Designing a minibinder for Pseudomonas acyl-CoA thioester hydrolase

Target, acyl-CoA thioester hydrolase from Pseudomonas: MPRHDPIHLLQSSYAFVASVATRYGDLDPQAHINNVAVASIYEEGRSQFLHWLVENAEQTLEPPNRMIAQVTINYISQLYYPSMLTVAASILQIGRSSYRIGQAIFQDGQCCGLCETVVVHSDRQRNMEISASWRKTLLKAAMQH

Starting binder: GEYTVTVPMPYDDDGNTVRLTVTLPDIDDAEEAIAVAKELAKLQFGGIADAEIDDDSITVEKVS

In silico complex, binder last:
Amino acid sequence: MPRHDPIHLLQSSYAFVASVATRYGDLDPQAHINNVAVASIYEEGRSQFLHWLVENAEQTLEPPNRMIAQVTINYISQLYYPSMLTVAASILQIGRSSYRIGQAIFQDGQCCGLCETVVVHSDRQRNMEISASWRKTLLKAAMQH
Amino acid sequence: GEYTVTVPMPYDDDGNTVRLTVTLPDIDDAEEAIAVAKELAKLQFGGIADAEIDDDSITVEKVS
Repeated sequence: MPRHDPIHLLQSSYAFVASVATRYGDLDPQAHINNVAVASIYEEGRSQFLHWLVENAEQTLEPPNRMIAQVTINYISQLYYPSMLTVAASILQIGRSSYRIGQAIFQDGQCCGLCETVVVHSDRQRNMEISASWRKTLLKAAMQH
Repeated sequence: GEYTVTVPMPYDDDGNTVRLTVTLPDIDDAEEAIAVAKELAKLQFGGIADAEIDDDSITVEKVS
């Protein structure tokens, strides 16, 4: 079996893309984008994706009390400067009170890494069910086959 | 080598945790992989989880 699901390695599988430029100051001594900067690139793409989701929601109010419970990062190959990266995002799974965001970084048409983030709706004491309106919005951004 | 490291961080007094998992290529040994993963976990969760990571809770696996 392949180490990574082949669908996750294809930009066309993702509902949303952001463009993020690499920065000279993020280079490590070997002239690669350092691991912390790579994580920040995913965060930028995820923030743009979530903003885009809010703009496509039937309700304009974002639910309070959401948290990130899990982040998984797979570093596959190095990122370079200068480069204009494509940071793709989709919804992989929707649970009762949580959803999973899948992301990939593409450099020159090659997938250089994967990230998954679990977001939980919570009121600080218990998990809160995702509203029907938000569920419809999330479904529109689901990964495509 | 290549290592997968999981860093759980306590979230509340009820035993709930948040966690970061990373797979890092081109790392000399497991101790270096753990150090990198701990830095990334603090970046991701340092604002909402307890500040101190329990080193005994960290798992590391050499991928090959």

All structures and effects on binding described here are computed by a structure prediction model, not measured in a laboratory.

1. What does Val18→Thr, in the binder's second strand, do to the starting design? Prediction: The calculation strongly disfavors it. Val18 rests against target Ala69, and threonine puts a hydroxyl in place of a methyl group, which may suit that nonpolar contact poorly. The candidate cannot be placed reliably on the target, so no new contacts are available to check this. The starting design remains the baseline.

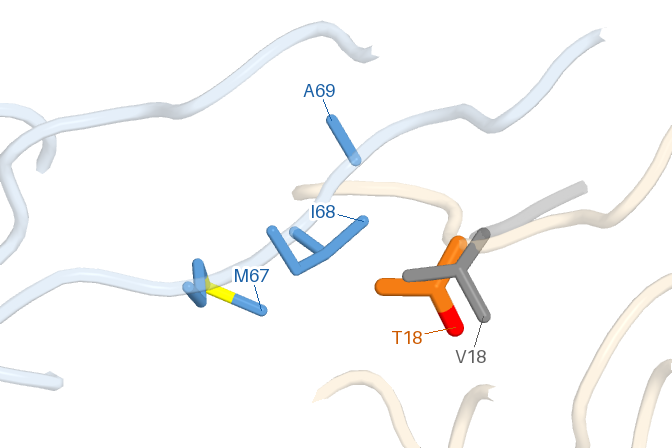
Binder Val18→Thr, with the old side chain in gray, the new one in orange, and target Met67, Ile68 and Ala69 in blue. Each close-up shows one of several predicted models, with close polar atoms joined by dashes; a bond that most other predictions lack is treated as absent in the text.

2. How does Leu43→His, in the binder's first helix, fare? Prediction: The modelled interface improves, and this candidate becomes the baseline. Leucine only grazes target Val36, Ala39 and Ser40. Histidine packs against target Val36 and Glu43 and hydrogen-bonds to target Ser40 and Glu43, so its polar ring appears to suit this partly polar patch. Binder Leu40 also gains contact with target Asn35.

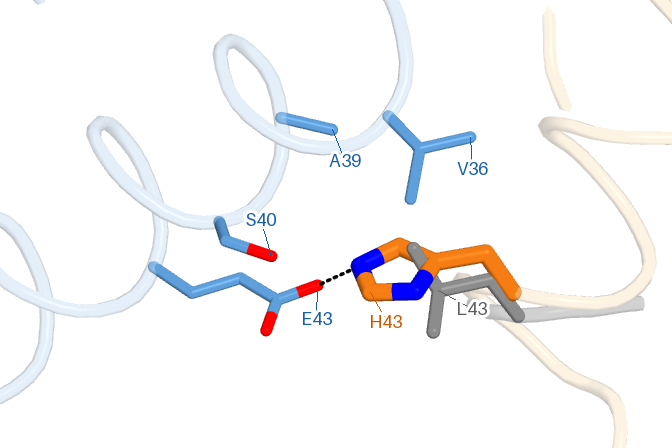
Leu43→His beside target Val36, Ala39, Ser40 and Glu43.

3. What follows from Phe45→Tyr in the same helix? Prediction: Binding is predicted to weaken, and the baseline stays. Phenylalanine's packing against target Ile68 gives way to a hydrogen bond with that residue's backbone. The bond probably fails to repay the lost nonpolar contact and the cost of stripping water from the hydroxyl.

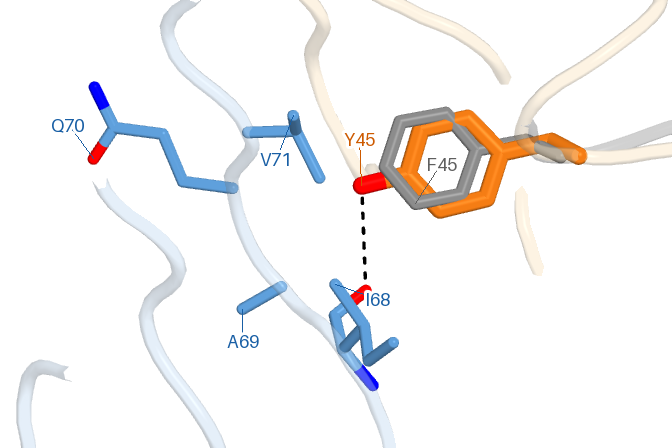
Phe45→Tyr with target Ile68, Ala69, Gln70 and Val71.

4. What if the binder takes Tyr11→Gln, Thr21→Val and Val63→Ala together? Prediction: This candidate is expected to bind far more weakly and is dropped. Loop residue Tyr11 lies against target Met67 and Arg124, whereas glutamine only skims target Met67 and Ile68. Binder Val21 keeps threonine's strand contacts, and third-strand Ala63 loses a faint touch on target Arg3. Lost aromatic packing is the likeliest cause, though it is not isolated.

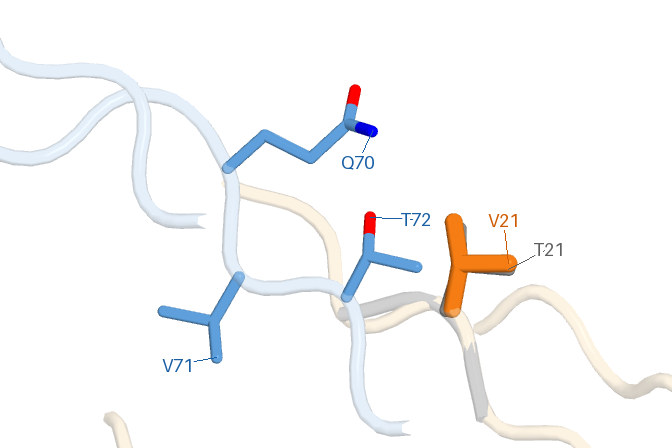
Thr21→Val with target Gln70, Val71 and Thr72.

5. How do Glu2→Asp, Arg19→Tyr and Val36→His affect the binder? Prediction: The modelled interface deteriorates sharply, so the baseline stands. In the first strand, the shorter Asp2 loses the salt bridge to target Arg3, and in the helix, His36 loses a light touch on target Asn35. Binder Tyr19 preserves arginine's contacts with target Ala69, Gln70 and Val71. New contacts from binder Asp14 to target Ser122, Arg124 and Gln125 evidently do not compensate, but no single replacement can be blamed.

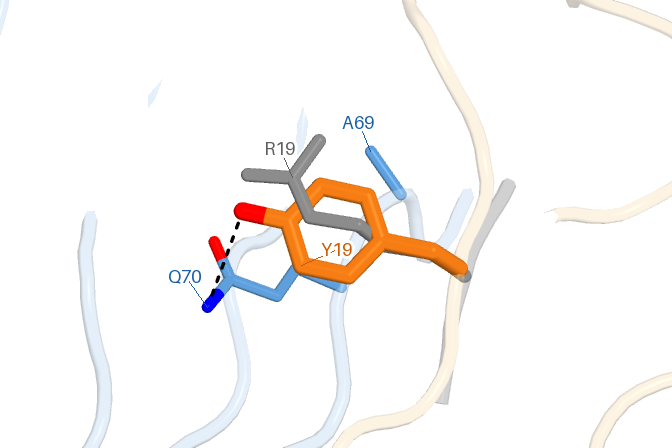
Arg19→Tyr beside target Ala69 and Gln70.

6. What comes of Tyr11→Phe, Val36→Ile and Ile48→Val? Prediction: Computed binding is essentially unchanged, and none is kept. Binder Phe11 still meets target Met67 and Arg124, suggesting that the ring matters more than the hydroxyl. Binder Ile36 settles against target Asn35, while loop residue Val48 loses a marginal contact with target Arg124.

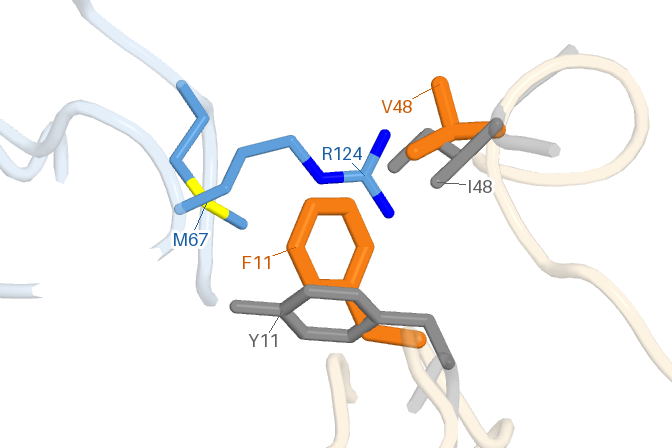
Tyr11→Phe and Ile48→Val with target Met67 and Arg124.

7. What if Tyr11→Phe comes with Leu40→Met and Ala49→Arg? Prediction: The combination is heavily disfavored by the calculation and is discarded. In the baseline, helix residue Leu40 sits against target Asn35, Val36 and Tyr75, and loop residue Ala49 brushes target Arg124. No dependable bound arrangement emerges to explain the result. Since Phe11 is tolerated in candidate 6, suspicion falls on the other two replacements.

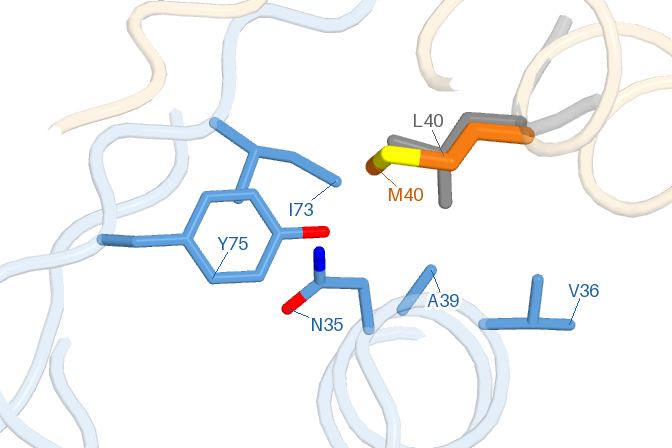
Leu40→Met among target Asn35, Val36, Ala39, Ile73 and Tyr75.

8. How does the binder fare with Gln44→Val, Ile48→Leu and Glu52→Arg? Prediction: It is predicted to bind more tightly, and all three enter the baseline. Helix residue Val44 keeps glutamine's contact with target Val71 but is wholly nonpolar. Binder Leu48 packs against target Arg124, which isoleucine hardly reaches. Either change could contribute, while loop position 52 has no lasting target contact before or after.

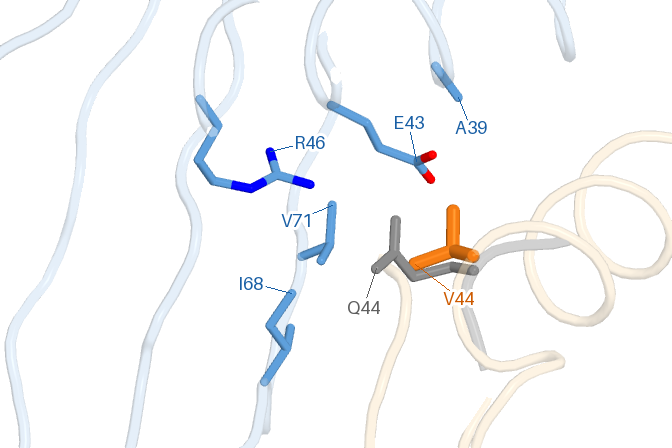
Gln44→Val with the target's Ala39, Glu43, Arg46, Ile68 and Val71.

9. What is the effect of Val18→Ile, Leu20→Ala and Val44→Phe? Prediction: Modelled binding weakens greatly, leaving the baseline in place. Binder Ile18 still contacts target Ala69, but Ala20, on the same strand, gives up most of leucine's contact with target Val71. Binder Phe44 reaches target Ala39, Glu43, Val71 and Ile73. The ring may crowd the site, or alanine may leave a cavity, so wider contact need not mean a better fit.

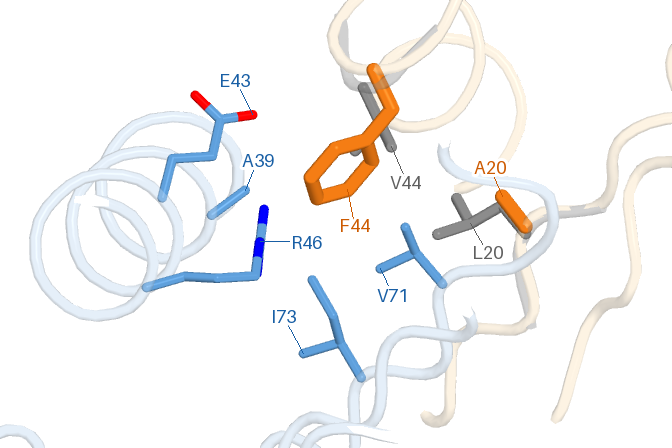
Val44→Phe and Leu20→Ala with the target's Ala39, Glu43, Arg46, Val71 and Ile73.

10. Where do Val22→Ala, Ala49→Pro and Asp55→Phe lead? Prediction: The calculation shows no clear preference, and the baseline holds. Second-strand Val22 packs against target Tyr75, whereas alanine only grazes target Ile73 and Tyr75. Neither loop replacement engages the target. Added contacts, from binder Val36 to target Asn35 and binder His43 to target Glu43, may offset the loss.

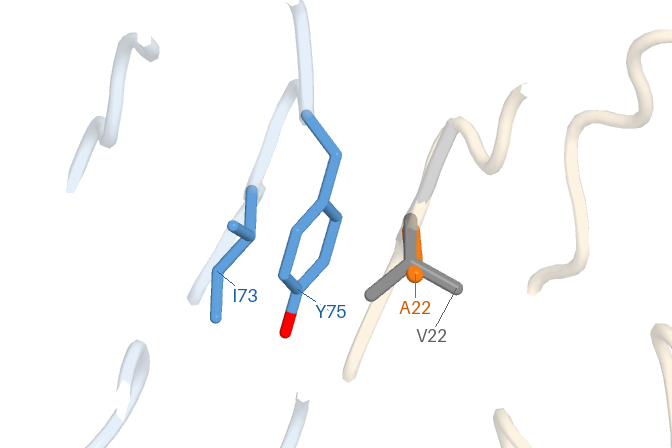
Val22→Ala beside target Ile73 and Tyr75.

11. What if Val22→Ala comes with Gly46→Arg and Val63→Leu? Prediction: The set is predicted to strengthen binding and becomes the baseline. In a binder loop, Arg46 forms a salt bridge with target Glu43, where glycine makes no lasting contact. Binder Ala22 loses its packing against target Tyr75, Leu63 still only brushes target Arg3, and binder Val36 gains contact with target Asn35. The charge pair is a plausible contributor but is not tested alone.

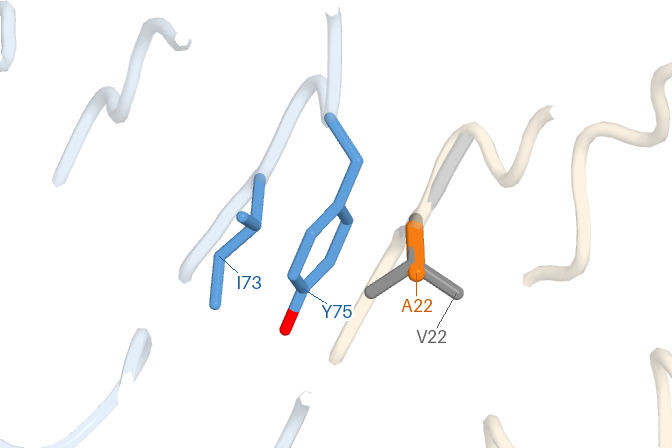
Val22→Ala with target Ile73 and Tyr75.

12. How do Val44→Thr, Arg46→Gly and Ala49→Pro compare with the baseline? Prediction: Modelled binding stays about level, and they are not adopted. Binder Thr44, shaped like valine, retains contact with target Val71, and Pro49 stays off the target. The salt bridge to target Glu43 disappears, but binder His43 gains packing and a hydrogen bond there, suggesting alternative ways to satisfy that glutamate.

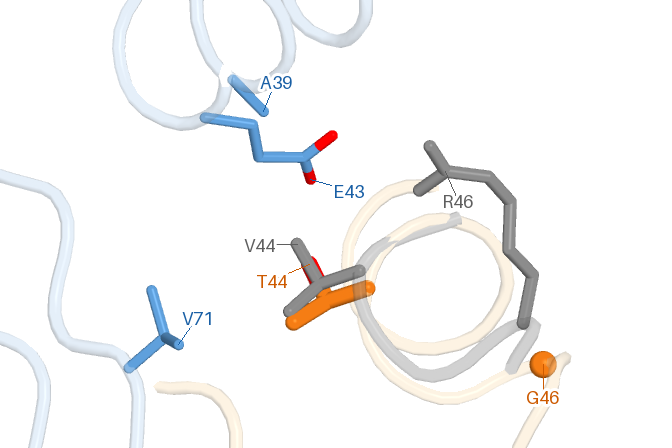
Val44→Thr and Arg46→Gly with target Ala39, Glu43 and Val71.

13. What does Thr21→Leu do alone? Prediction: It makes little difference to computed binding and is not kept. Leucine retains the backbone hydrogen bonds to target Val71 and Ile73 and the packing against target Thr72. Both it and binder Arg19 gain contact with target Gln70. Position 21 seems to contribute mainly through backbone pairing, which either residue supplies.

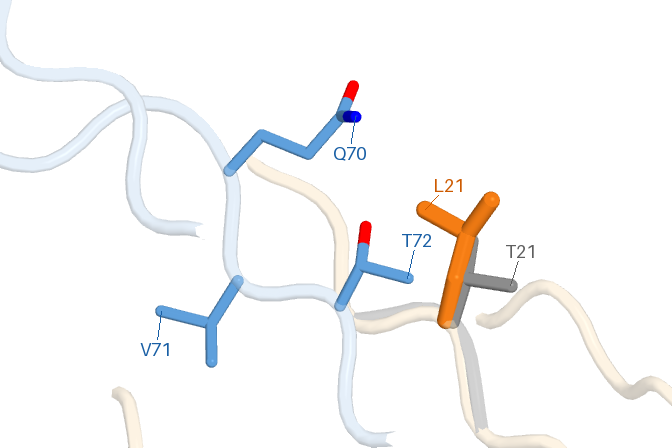
Thr21→Leu beside target Gln70, Val71 and Thr72.

14. What results from Glu39→Ile, Leu63→Met and Ser64→Arg? Prediction: The modelled interface is about as good as the baseline, which stays. Helix position 39 loses most of its contact with target Val36, while binder Met63 and Arg64 meet target Pro2 and Met1, respectively. Chain ends are often mobile, so these gains may be worth little, or may balance the loss.

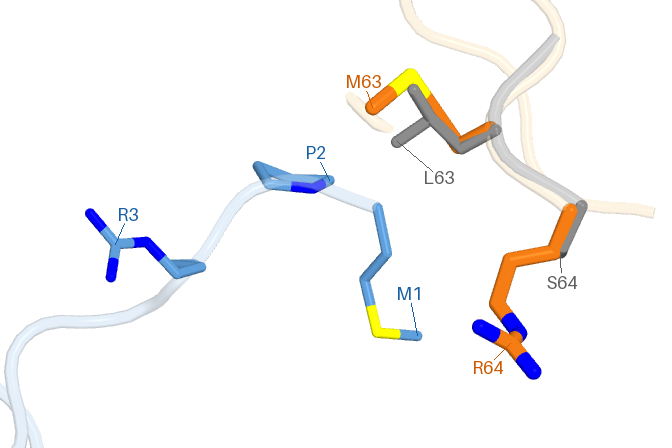
Leu63→Met and Ser64→Arg with target Met1, Pro2 and Arg3.

15. How does the binder respond to Tyr11→Asp, Val18→Met and Thr21→His? Prediction: It is predicted to bind more weakly, and the candidate is set aside. Binder Met18 adds contact with target Met67, and His21 with target Gln70, but Asp11 abandons the packing against target Met67 and Arg124. As in candidate 4, the missing ring is a reasonable but unproven explanation.

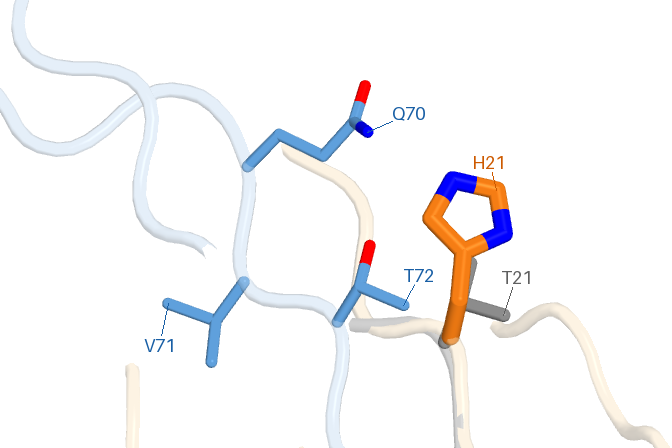
Thr21→His with target Gln70, Val71 and Thr72.

16. What about Leu20→Met alone? Prediction: Computed binding holds steady, and the baseline keeps leucine. Methionine maintains the packing against target Val71 and extends to target Ile73. A sizeable nonpolar side chain appears sufficient here, with no evident reward for extra reach.

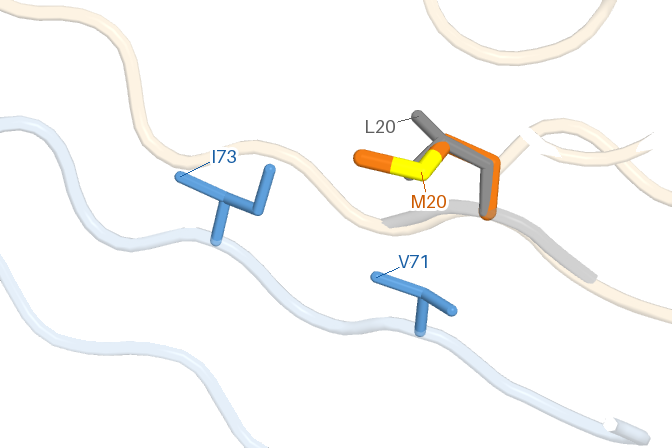
Leu20→Met beside target Val71 and Ile73.

17. What if Tyr11→Asp comes with Thr23→Met and Leu24→Phe? Prediction: The calculation disfavors this candidate, so it is not kept. Binder Asp11 trades aromatic packing for a salt bridge with target Arg124. In the second strand, Met23 keeps its backbone pairing and reaches target Arg3 but loses a hydrogen bond to target Asn74, while Phe24 still meets target Tyr75. Binder Asp14, Arg19 and Pro25 gain contacts with target Arg124, Gln70 and Ile76, respectively. The lost ring or hydrogen bond may outweigh these gains.

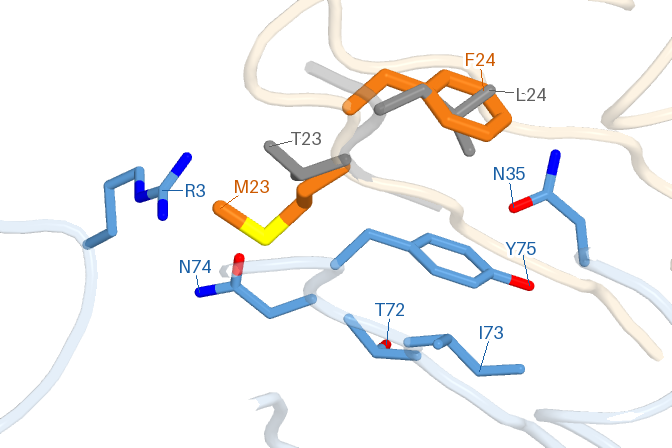
Thr23→Met and Leu24→Phe with target Arg3, Asn35, Thr72, Ile73, Asn74 and Tyr75.

The best design overall is candidate 11, carrying Val22→Ala, Leu43→His, Gln44→Val, Gly46→Arg, Ile48→Leu, Glu52→Arg and Val63→Leu. Its interface is modelled with confidence, and the calculation favors it far above the start.

Final binder: GEYTVTVPMPYDDDGNTVRLTATLPDIDDAEEAIAVAKELAKHVFRGLADARIDDDSITVEKLS

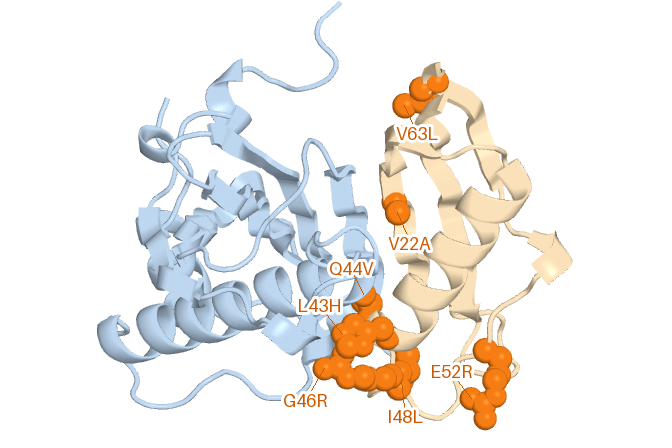
The whole final complex, with the target pale blue, the binder pale orange and side chains that differ from the start as orange spheres.

Against this target, the predictions favor a binder strand whose positions 19, 21 and 23 pair through the backbone with target Ala69, Val71, Ile73 and Tyr75. Nonpolar side chains cover that target strand: binder Val18, Leu20, Leu24 and Pro25, joined from the helix by Leu40, Val44 and Phe45. An aromatic ring at binder position 11 appears to suit target Met67 and Arg124. Among polar contacts, binder His43 beside target Ser40 and Glu43 has the clearest support. Salt bridges also join binder Glu2, Arg46 and Asp50 to target Arg3, Glu43 and Arg124, respectively, though none is tested alone.

The predictions argue against adding a hydroxyl at binder position 18 or 45. Less certainly, because the replacements come in groups, they also disfavor losing the ring at position 11, shortening Glu2, or shrinking Leu20 while enlarging Val44.